# Tuning a minibinder against an NlpC/P60 domain

The surface this binder covers is made mostly of loops, with a few strand residues alongside, and it mixes exposed hydrophobic side chains with arginines, alanines and glycines. It belongs to an NlpC/P60 domain-containing protein from Sphingomonadales. The binder is an 88-residue miniprotein that faces it mainly with its third helix.

The target sequence: MSAVVAAAREMMGLRFRLHGRGMDGVDCVGLVAMALDLQAVPTGYGLRGGRPDRVASLLDERLRRVAGRAAGDLLLLQAGPGQLHLAIWTGDGLVHADAGLGRVVERPGEPPWPVIGAWRLSGG

The starting binder: SGVELSVEDGENSEAMVKIIKALLDGDDKEAIRLFREFIKRNGLKLKEPLDDASIEEILYRIDTLYLEAKNLEEALENIFKMLEEIFQ

Predicted starting complex, target first:
Amino acid sequence: MSAVVAAAREMMGLRFRLHGRGMDGVDCVGLVAMALDLQAVPTGYGLRGGRPDRVASLLDERLRRVAGRAAGDLLLLQAGPGQLHLAIWTGDGLVHADAGLGRVVERPGEPPWPVIGAWRLSGG
Amino acid sequence: SGVELSVEDGENSEAMVKIIKALLDGDDKEAIRLFREFIKRNGLKLKEPLDDASIEEILYRIDTLYLEAKNLEEALENIFKMLEEIFQ
Repeated sequence: MSAVVAAAREMMGLRFRLHGRGMDGVDCVGLVAMALDLQAVPTGYGLRGGRPDRVASLLDERLRRVAGRAAGDLLLLQAGPGQLHLAIWTGDGLVHADAGLGRVVERPGEPPWPVIGAWRLSGG
Repeated sequence: SGVELSVEDGENSEAMVKIIKALLDGDDKEAIRLFREFIKRNGLKLKEPLDDASIEEILYRIDTLYLEAKNLEEALENIFKMLEEIFQ
């Protein structure tokens, strides 16, 4: 099992917390940052401020952009108008911080939102 | 003190639609202001006062529930259920 997937699954059930970066709660950015051990992750984003090019550029600084999809990849998803989402691909589903449910969950199957791009830890 | 929010309450539904509209327009400050009015009018209380960051989190959840719902009635039902859980 991918170490990234294992790390994401350890956070299952954590409370949703906007801008959360710890075991007391995470949002979608916090989940992927902790699962991938990313540093200096931004917290100044608005409620509907998602810009795909800006987010992709930040991800490019830390991760390798990939065309395919493998377990442990970070997916950038278009969850709605002006609302981007980040999730960890498990190989057959997503681990993500679900703001509607208020907690980190694993969702089986294909991503339910359009995939804008995928990123992978360097050296893999 | 149990808090009950119902879709059949026309005033609460209209107030929530205005909050959702502010979110769709990207007017975060207006959404916060309207939600504080909603809290006050409905007597919604927590043990500690809500700061703007806590309200932004609730508004983010409201927006998520709106975007995922099949229609406005379902959105309001899910939003009010979530608010009852938070304020109870």

All structures and binding effects here come from prediction rather than measurement. Each mutant is compared with the parent sequence, meaning the best design so far. Mutations are always in the binder, and target residues are identified as such.

## Leu24 to Gln, Arg61 to Leu

What do glutamine in place of Leu24 and leucine in place of Arg61 do to binding? They are predicted to impair it. Leu24 only grazes target Arg48, but Arg61 rests against target Phe16 and Ala99 and hydrogen-bonds to the latter's backbone. Leucine's side chain cannot make that bond, a plausible cost, though the mutant has no reliable pose to inspect.

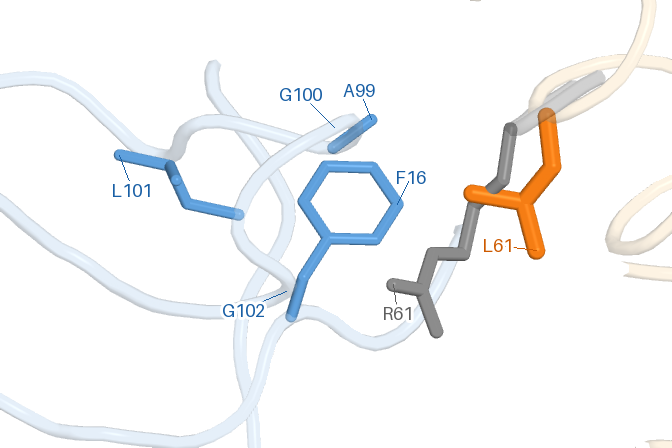
Leucine in place of Arg61 near target Phe16 and Ala99, with the old side chain gray, the new one orange and target residues blue. These views use one predicted model apiece and draw its polar contacts as dashes; the text goes by what most predictions agree on, which may be fewer bonds.

## Asp28 to Glu, Arg61 to Leu

Would you expect glutamate in place of Asp28 and leucine in place of Arg61 to destabilise the complex? Yes, it is likely destabilised. Asp28, on helix 2, hydrogen-bonds to the backbone of target Leu47, so both mutations alter residues that grip the target's backbone. The mutant's placement is uncertain, and either could be responsible.

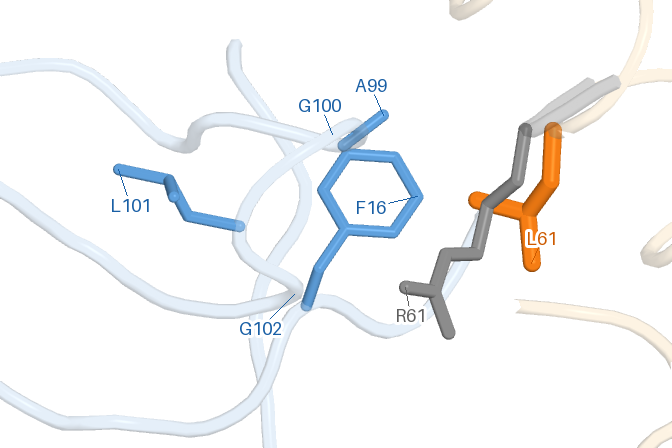
Leucine in place of Arg61, beside target Phe16, Ala99 and Gly100.

## Leu24 to Glu, Asp28 to Lys

Suppose we put glutamate in place of Leu24 and lysine in place of Asp28: is that an upgrade? No, a predicted downgrade, with no dependable binding pose. A long, positive lysine may fit poorly where aspartate meets target Leu47, but its effect is not isolated.

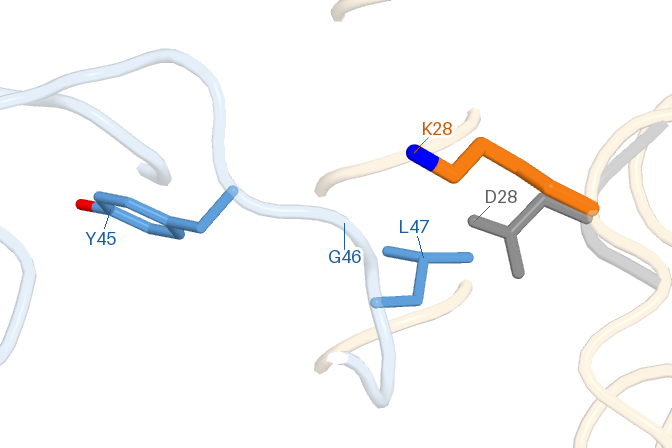
Lysine in place of Asp28, overlaid on the parent's pose near target Tyr45, Gly46 and Leu47.

## Glu56 to Val, Leu67 to Ser

How do valine in place of Glu56 and serine in place of Leu67 affect binding? They are expected to weaken it. Glu56 brushes target Leu18 and Leu47, while Leu67 lies against target Arg48, Gly80 and Gln83. The new contacts are uncertain, but both replacements are poorer helix formers and might unsettle helix 3.

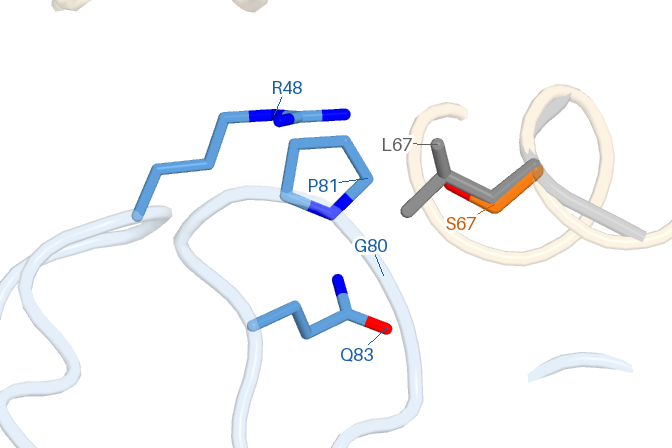
Serine in place of Leu67, overlaid on the parent's pose near target Arg48, Gly80 and Gln83.

## Arg61 to Ile, Thr64 to Leu

Would isoleucine in place of Arg61 and leucine in place of Thr64 destabilise the complex? Yes, according to the prediction. Both original residues touch target Ala99, and the mutant cannot be placed reliably. Losing arginine's hydrogen bond may matter again, or leucine may crowd this spot.

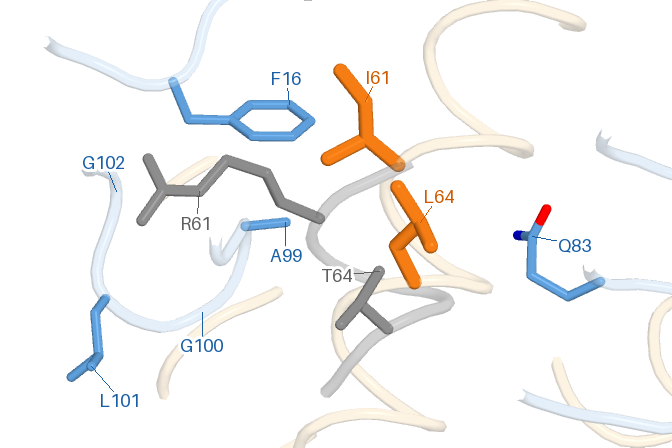
Isoleucine in place of Arg61 and leucine in place of Thr64, near target Phe16, Gln83 and Ala99.

## Leu59 to Tyr, Tyr60 to Ile

Is tyrosine in place of Leu59, with isoleucine in place of Tyr60, an upgrade? No, it is a computed downgrade. Leu59 contacts target Leu47, while Tyr60 spans target Phe16, Leu18, Leu47 and Ala99. Isoleucine probably cannot cover that hydrophobic patch, and a ring at 59 may be too bulky, though no trustworthy pose confirms either idea.

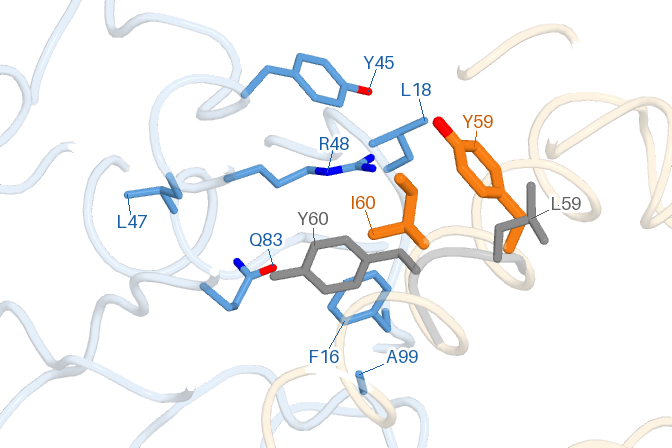
Tyrosine in place of Leu59 and isoleucine in place of Tyr60, near target Phe16, Leu18 and Leu47.

## Glu56 to Arg, Glu57 to Asp

What happens with arginine in place of Glu56 and aspartate in place of Glu57? Predicted binding suffers. Glu57 forms a salt bridge with target Arg15 and a hydrogen bond to the backbone of target Leu18. The mutant's pose is unresolved, but aspartate may fall short of these partners, and added positive charge may suit this arginine-rich surface poorly.

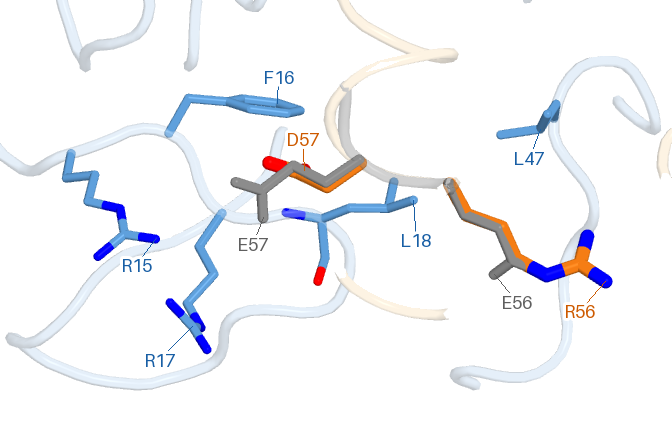
Arginine in place of Glu56 and aspartate in place of Glu57, overlaid on the parent's pose near target Arg15, Arg17 and Leu18.

## Leu67 to Glu

Would you expect glutamate in place of Leu67 to destabilise the complex? No, it is likely stabilised. Leucine's packing against target Arg48, Gly80 and Gln83 gives way to a salt bridge with that arginine, suggesting that this polar corner rewards a partner able to bond with it. This mutant becomes the parent sequence.

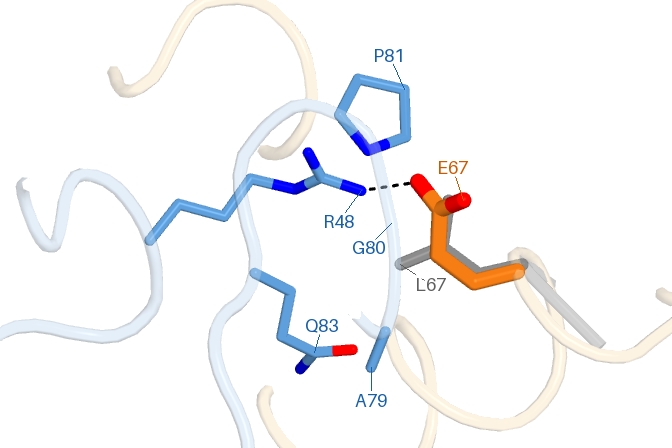
Glutamate in place of Leu67, near target Arg48, Gly80 and Gln83.

## Ser54 to Tyr, Glu67 to Thr

Suppose we put tyrosine in place of Ser54 and threonine in place of Glu67: an upgrade? Yes, a predicted one. Thr67 trades the salt bridge for hydrogen bonds to target Arg48 and Gln83, also packing against the latter. Tyr54 skims target Arg17, where serine had no lasting contact. Either mutation may help, and both carry forward.

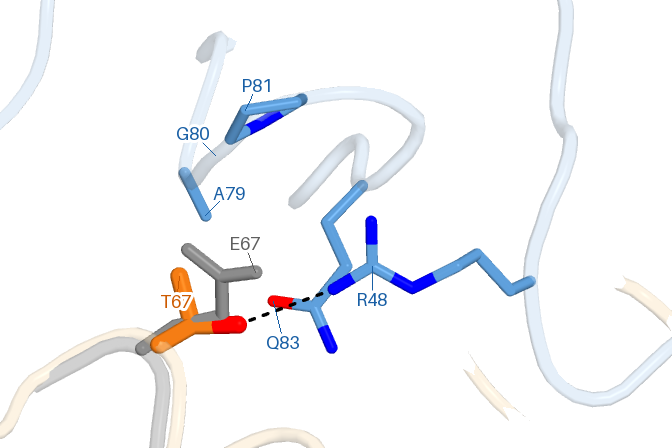
Threonine in place of Glu67, near target Arg48 and Gln83.

## Leu24 to Glu, Leu59 to Ala

What do glutamate in place of Leu24 and alanine in place of Leu59 do to binding? They are predicted to enhance it. Position 24 still only grazes target Arg48, and alanine keeps little of leucine's contact with target Leu47. Elsewhere, Asp28 regains its hydrogen bond to that residue's backbone, and Glu56 settles against target Leu18. A smaller side chain may let neighbours seat better, or the added negative charge may help. Both mutations are kept.

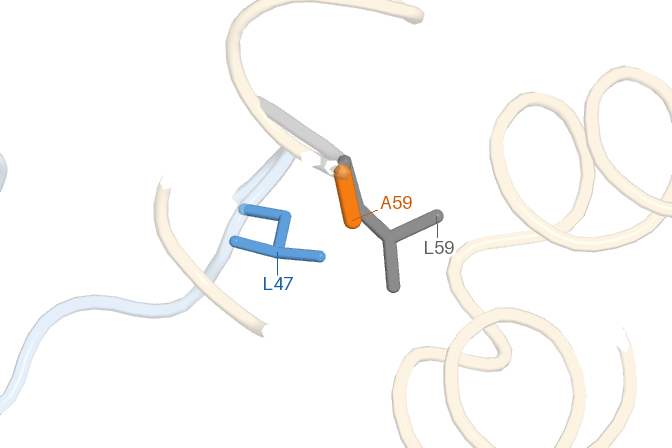
Alanine in place of Leu59, beside target Leu47.

## Leu23 to Phe, Leu65 to His

Would phenylalanine in place of Leu23 and histidine in place of Leu65 destabilise the complex? Yes, and the predicted loss is large. Leu23, on helix 1, sits against target Leu47, and Leu65 against target Gly100. Rigid rings may fit these spots badly, but without a credible pose the cause stays open.

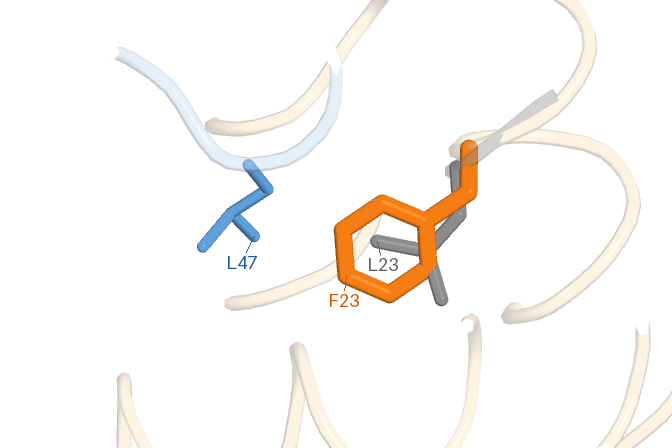
Phenylalanine in place of Leu23, overlaid on the parent's pose beside target Leu47.

## Glu57 to Gln

Would glutamine in place of Glu57 be an upgrade? No, it is a large predicted downgrade. Glutamine keeps the packing against target Phe16, Arg17 and Leu18, and even the backbone hydrogen bond. What disappears is the salt bridge, which in this parent is with target Arg17. With the shape nearly unchanged, negative charge appears to be what matters.

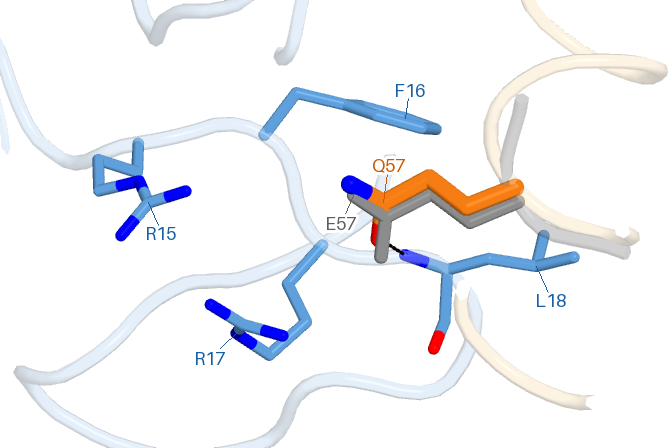
Glutamine in place of Glu57, near target Arg15, Phe16, Arg17 and Leu18.

## Asp25 to Lys, Tyr54 to Ser

How does binding respond to lysine in place of Asp25 and serine in place of Tyr54? It is predicted to weaken. Position 25 has no persistent target contact either way, and serine loses only a faint touch on target Arg15. The contacts do little to explain this result.

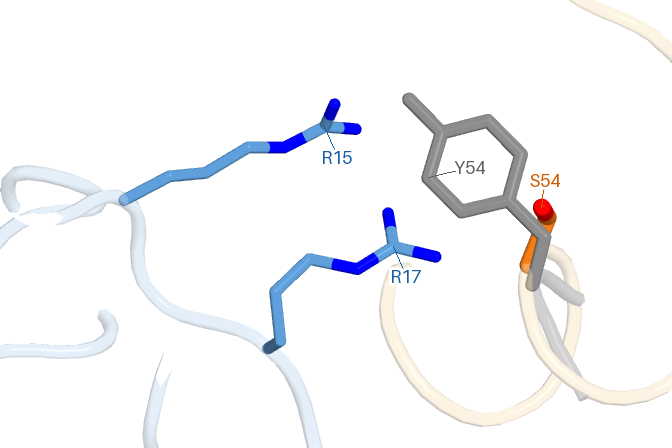
Serine in place of Tyr54, near target Arg15 and Arg17.

## Glu56 to Met, Glu57 to Asn

Would you expect methionine in place of Glu56 and asparagine in place of Glu57 to destabilise the complex? Yes, it is likely much less stable. Glu56 lies against target Leu18 and Leu47, and Glu57 pairs with target Arg17. No convincing pose emerges once both acids are gone, which fits a need for charge at 57, although methionine may contribute.

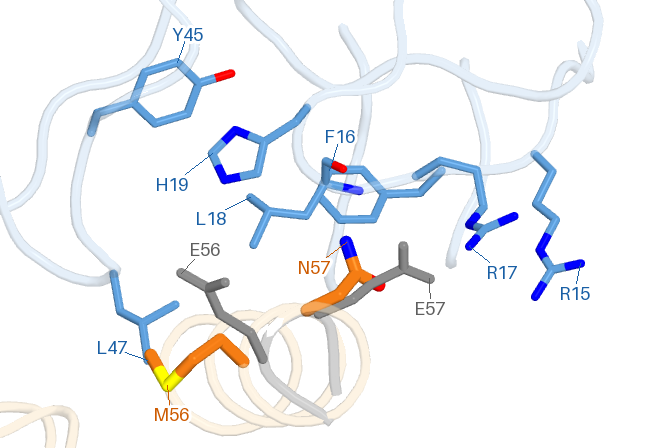
Methionine in place of Glu56 and asparagine in place of Glu57, overlaid on the parent's pose near target Arg17, Leu18 and Leu47.

## Asp63 to Trp, Thr67 to Tyr

Suppose we put tryptophan in place of Asp63 and tyrosine in place of Thr67: is that an upgrade? No, the prediction is more of a wash. Tryptophan still touches target Arg48 but loses the salt bridge to it, and both positions lose hydrogen bonds to target Gln83. Tyr67, however, spreads across target Ala79, Gly80, Pro81 and Gln83.

Other binder residues seem to compensate. Tyr60 hydrogen-bonds to target Gln83, Leu23 gains a backbone hydrogen bond to target Arg48, and Asp28 exchanges its bond to target Leu47 for a salt bridge with that arginine. The parent sequence stays.

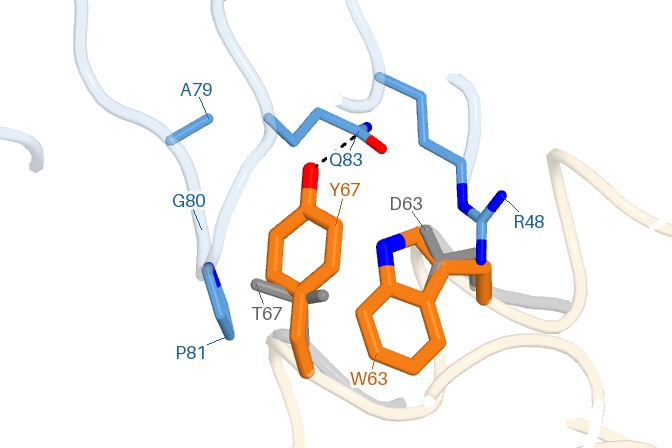
Tryptophan in place of Asp63 and tyrosine in place of Thr67, near target Arg48, Pro81 and Gln83.

## Leu23 to Trp

What does tryptophan in place of Leu23 do to binding? It is expected to impair it. Like leucine, tryptophan contacts target Leu47, but Asp28 and Glu56 both lose their hold on that residue. The large ring probably keeps them from reaching it.

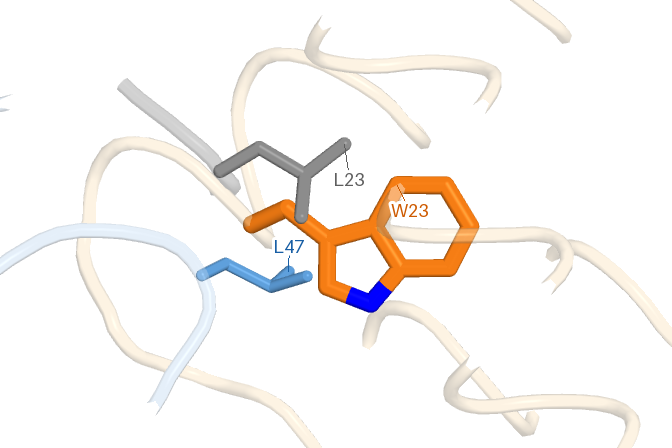
Tryptophan in place of Leu23, beside target Leu47.

## Leu23 to Ile, Phe35 to Leu

Would isoleucine in place of Leu23 and leucine in place of Phe35 destabilise the complex? No, it is predicted to be more stable. Ile23 retains contact with target Leu47 and adds target Arg48, while Ala59 gains packing against target Leu47 and Glu56 loses it. Position 35 has no steady target contact before or after, but could act through the binder's fold. Both mutations join the parent sequence.

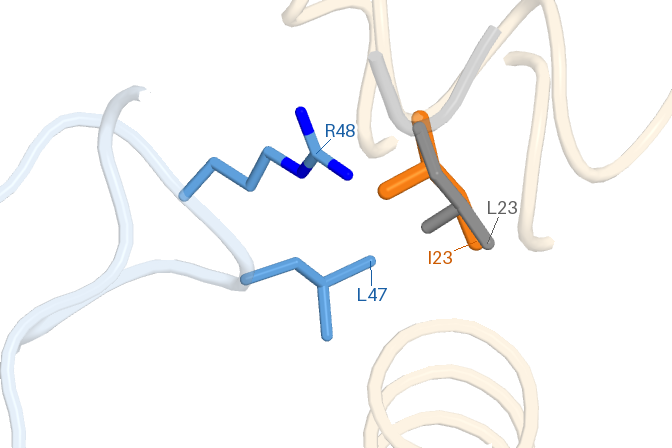
Isoleucine in place of Leu23, beside target Leu47 and Arg48.

## Leu65 to Asn, Thr67 to Leu

Is asparagine in place of Leu65, with leucine in place of Thr67, an upgrade? No, a modelled downgrade. Asparagine scarcely reaches target Gly100, which Leu65 covered. Leu67 lies against target Arg48, Gly80 and Gln83 but lacks threonine's hydrogen bonds. Tyr60 gains a hydrogen bond and packing with target Gln83, apparently too little to compensate.

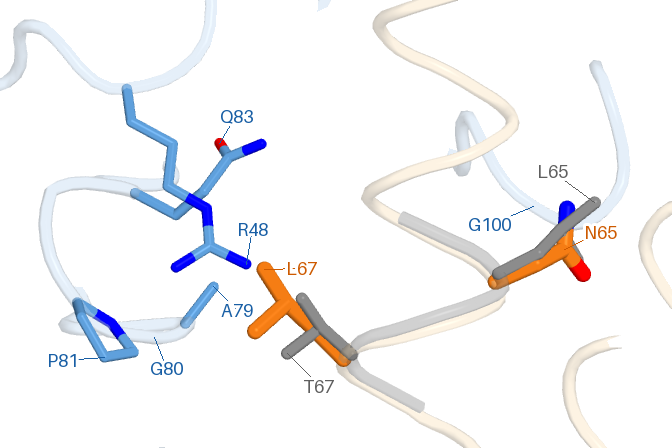
Asparagine in place of Leu65 and leucine in place of Thr67, near target Arg48, Gln83 and Gly100.

## What this target wants from a binder

The best design is the mutant that introduces Ile23 and Leu35, and it also carries Glu24, Tyr54, Ala59 and Thr67. It is predicted to bind far better than the start, with a confidently modelled interface.

Its sequence: SGVELSVEDGENSEAMVKIIKAIEDGDDKEAIRLLREFIKRNGLKLKEPLDDAYIEEIAYRIDTLYTEAKNLEEALENIFKMLEEIFQ

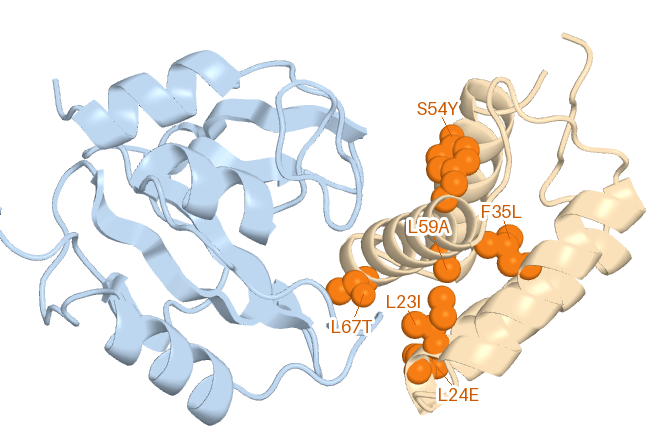
The final complex, with the target pale blue, the binder pale orange and side chains that differ from the start as orange spheres.

The predictions most clearly favor glutamate at binder position 57, where it pairs with a target arginine and bonds to the backbone of target Leu18. They also support keeping Tyr60 over the hydrophobic patch, Leu65 against target Gly100, and Asp28 and Arg61 bonded to the target's backbone, although that evidence comes from double mutants.

Around target Leu47, they favor modest aliphatic side chains, with isoleucine at 23 and alanine at 59 in the best design. Beside target Arg48 and Gln83, Asp63 and a polar partner at 67, threonine or glutamate, serve well. An aromatic pair there does about as well as aspartate and threonine, so this corner seems to allow more than one solution.

The predictions argue against neutralising Glu57 or placing a large ring at 23. More tentatively, they disfavor shortening Glu57, making Arg61 aliphatic, and putting leucine or serine at 67.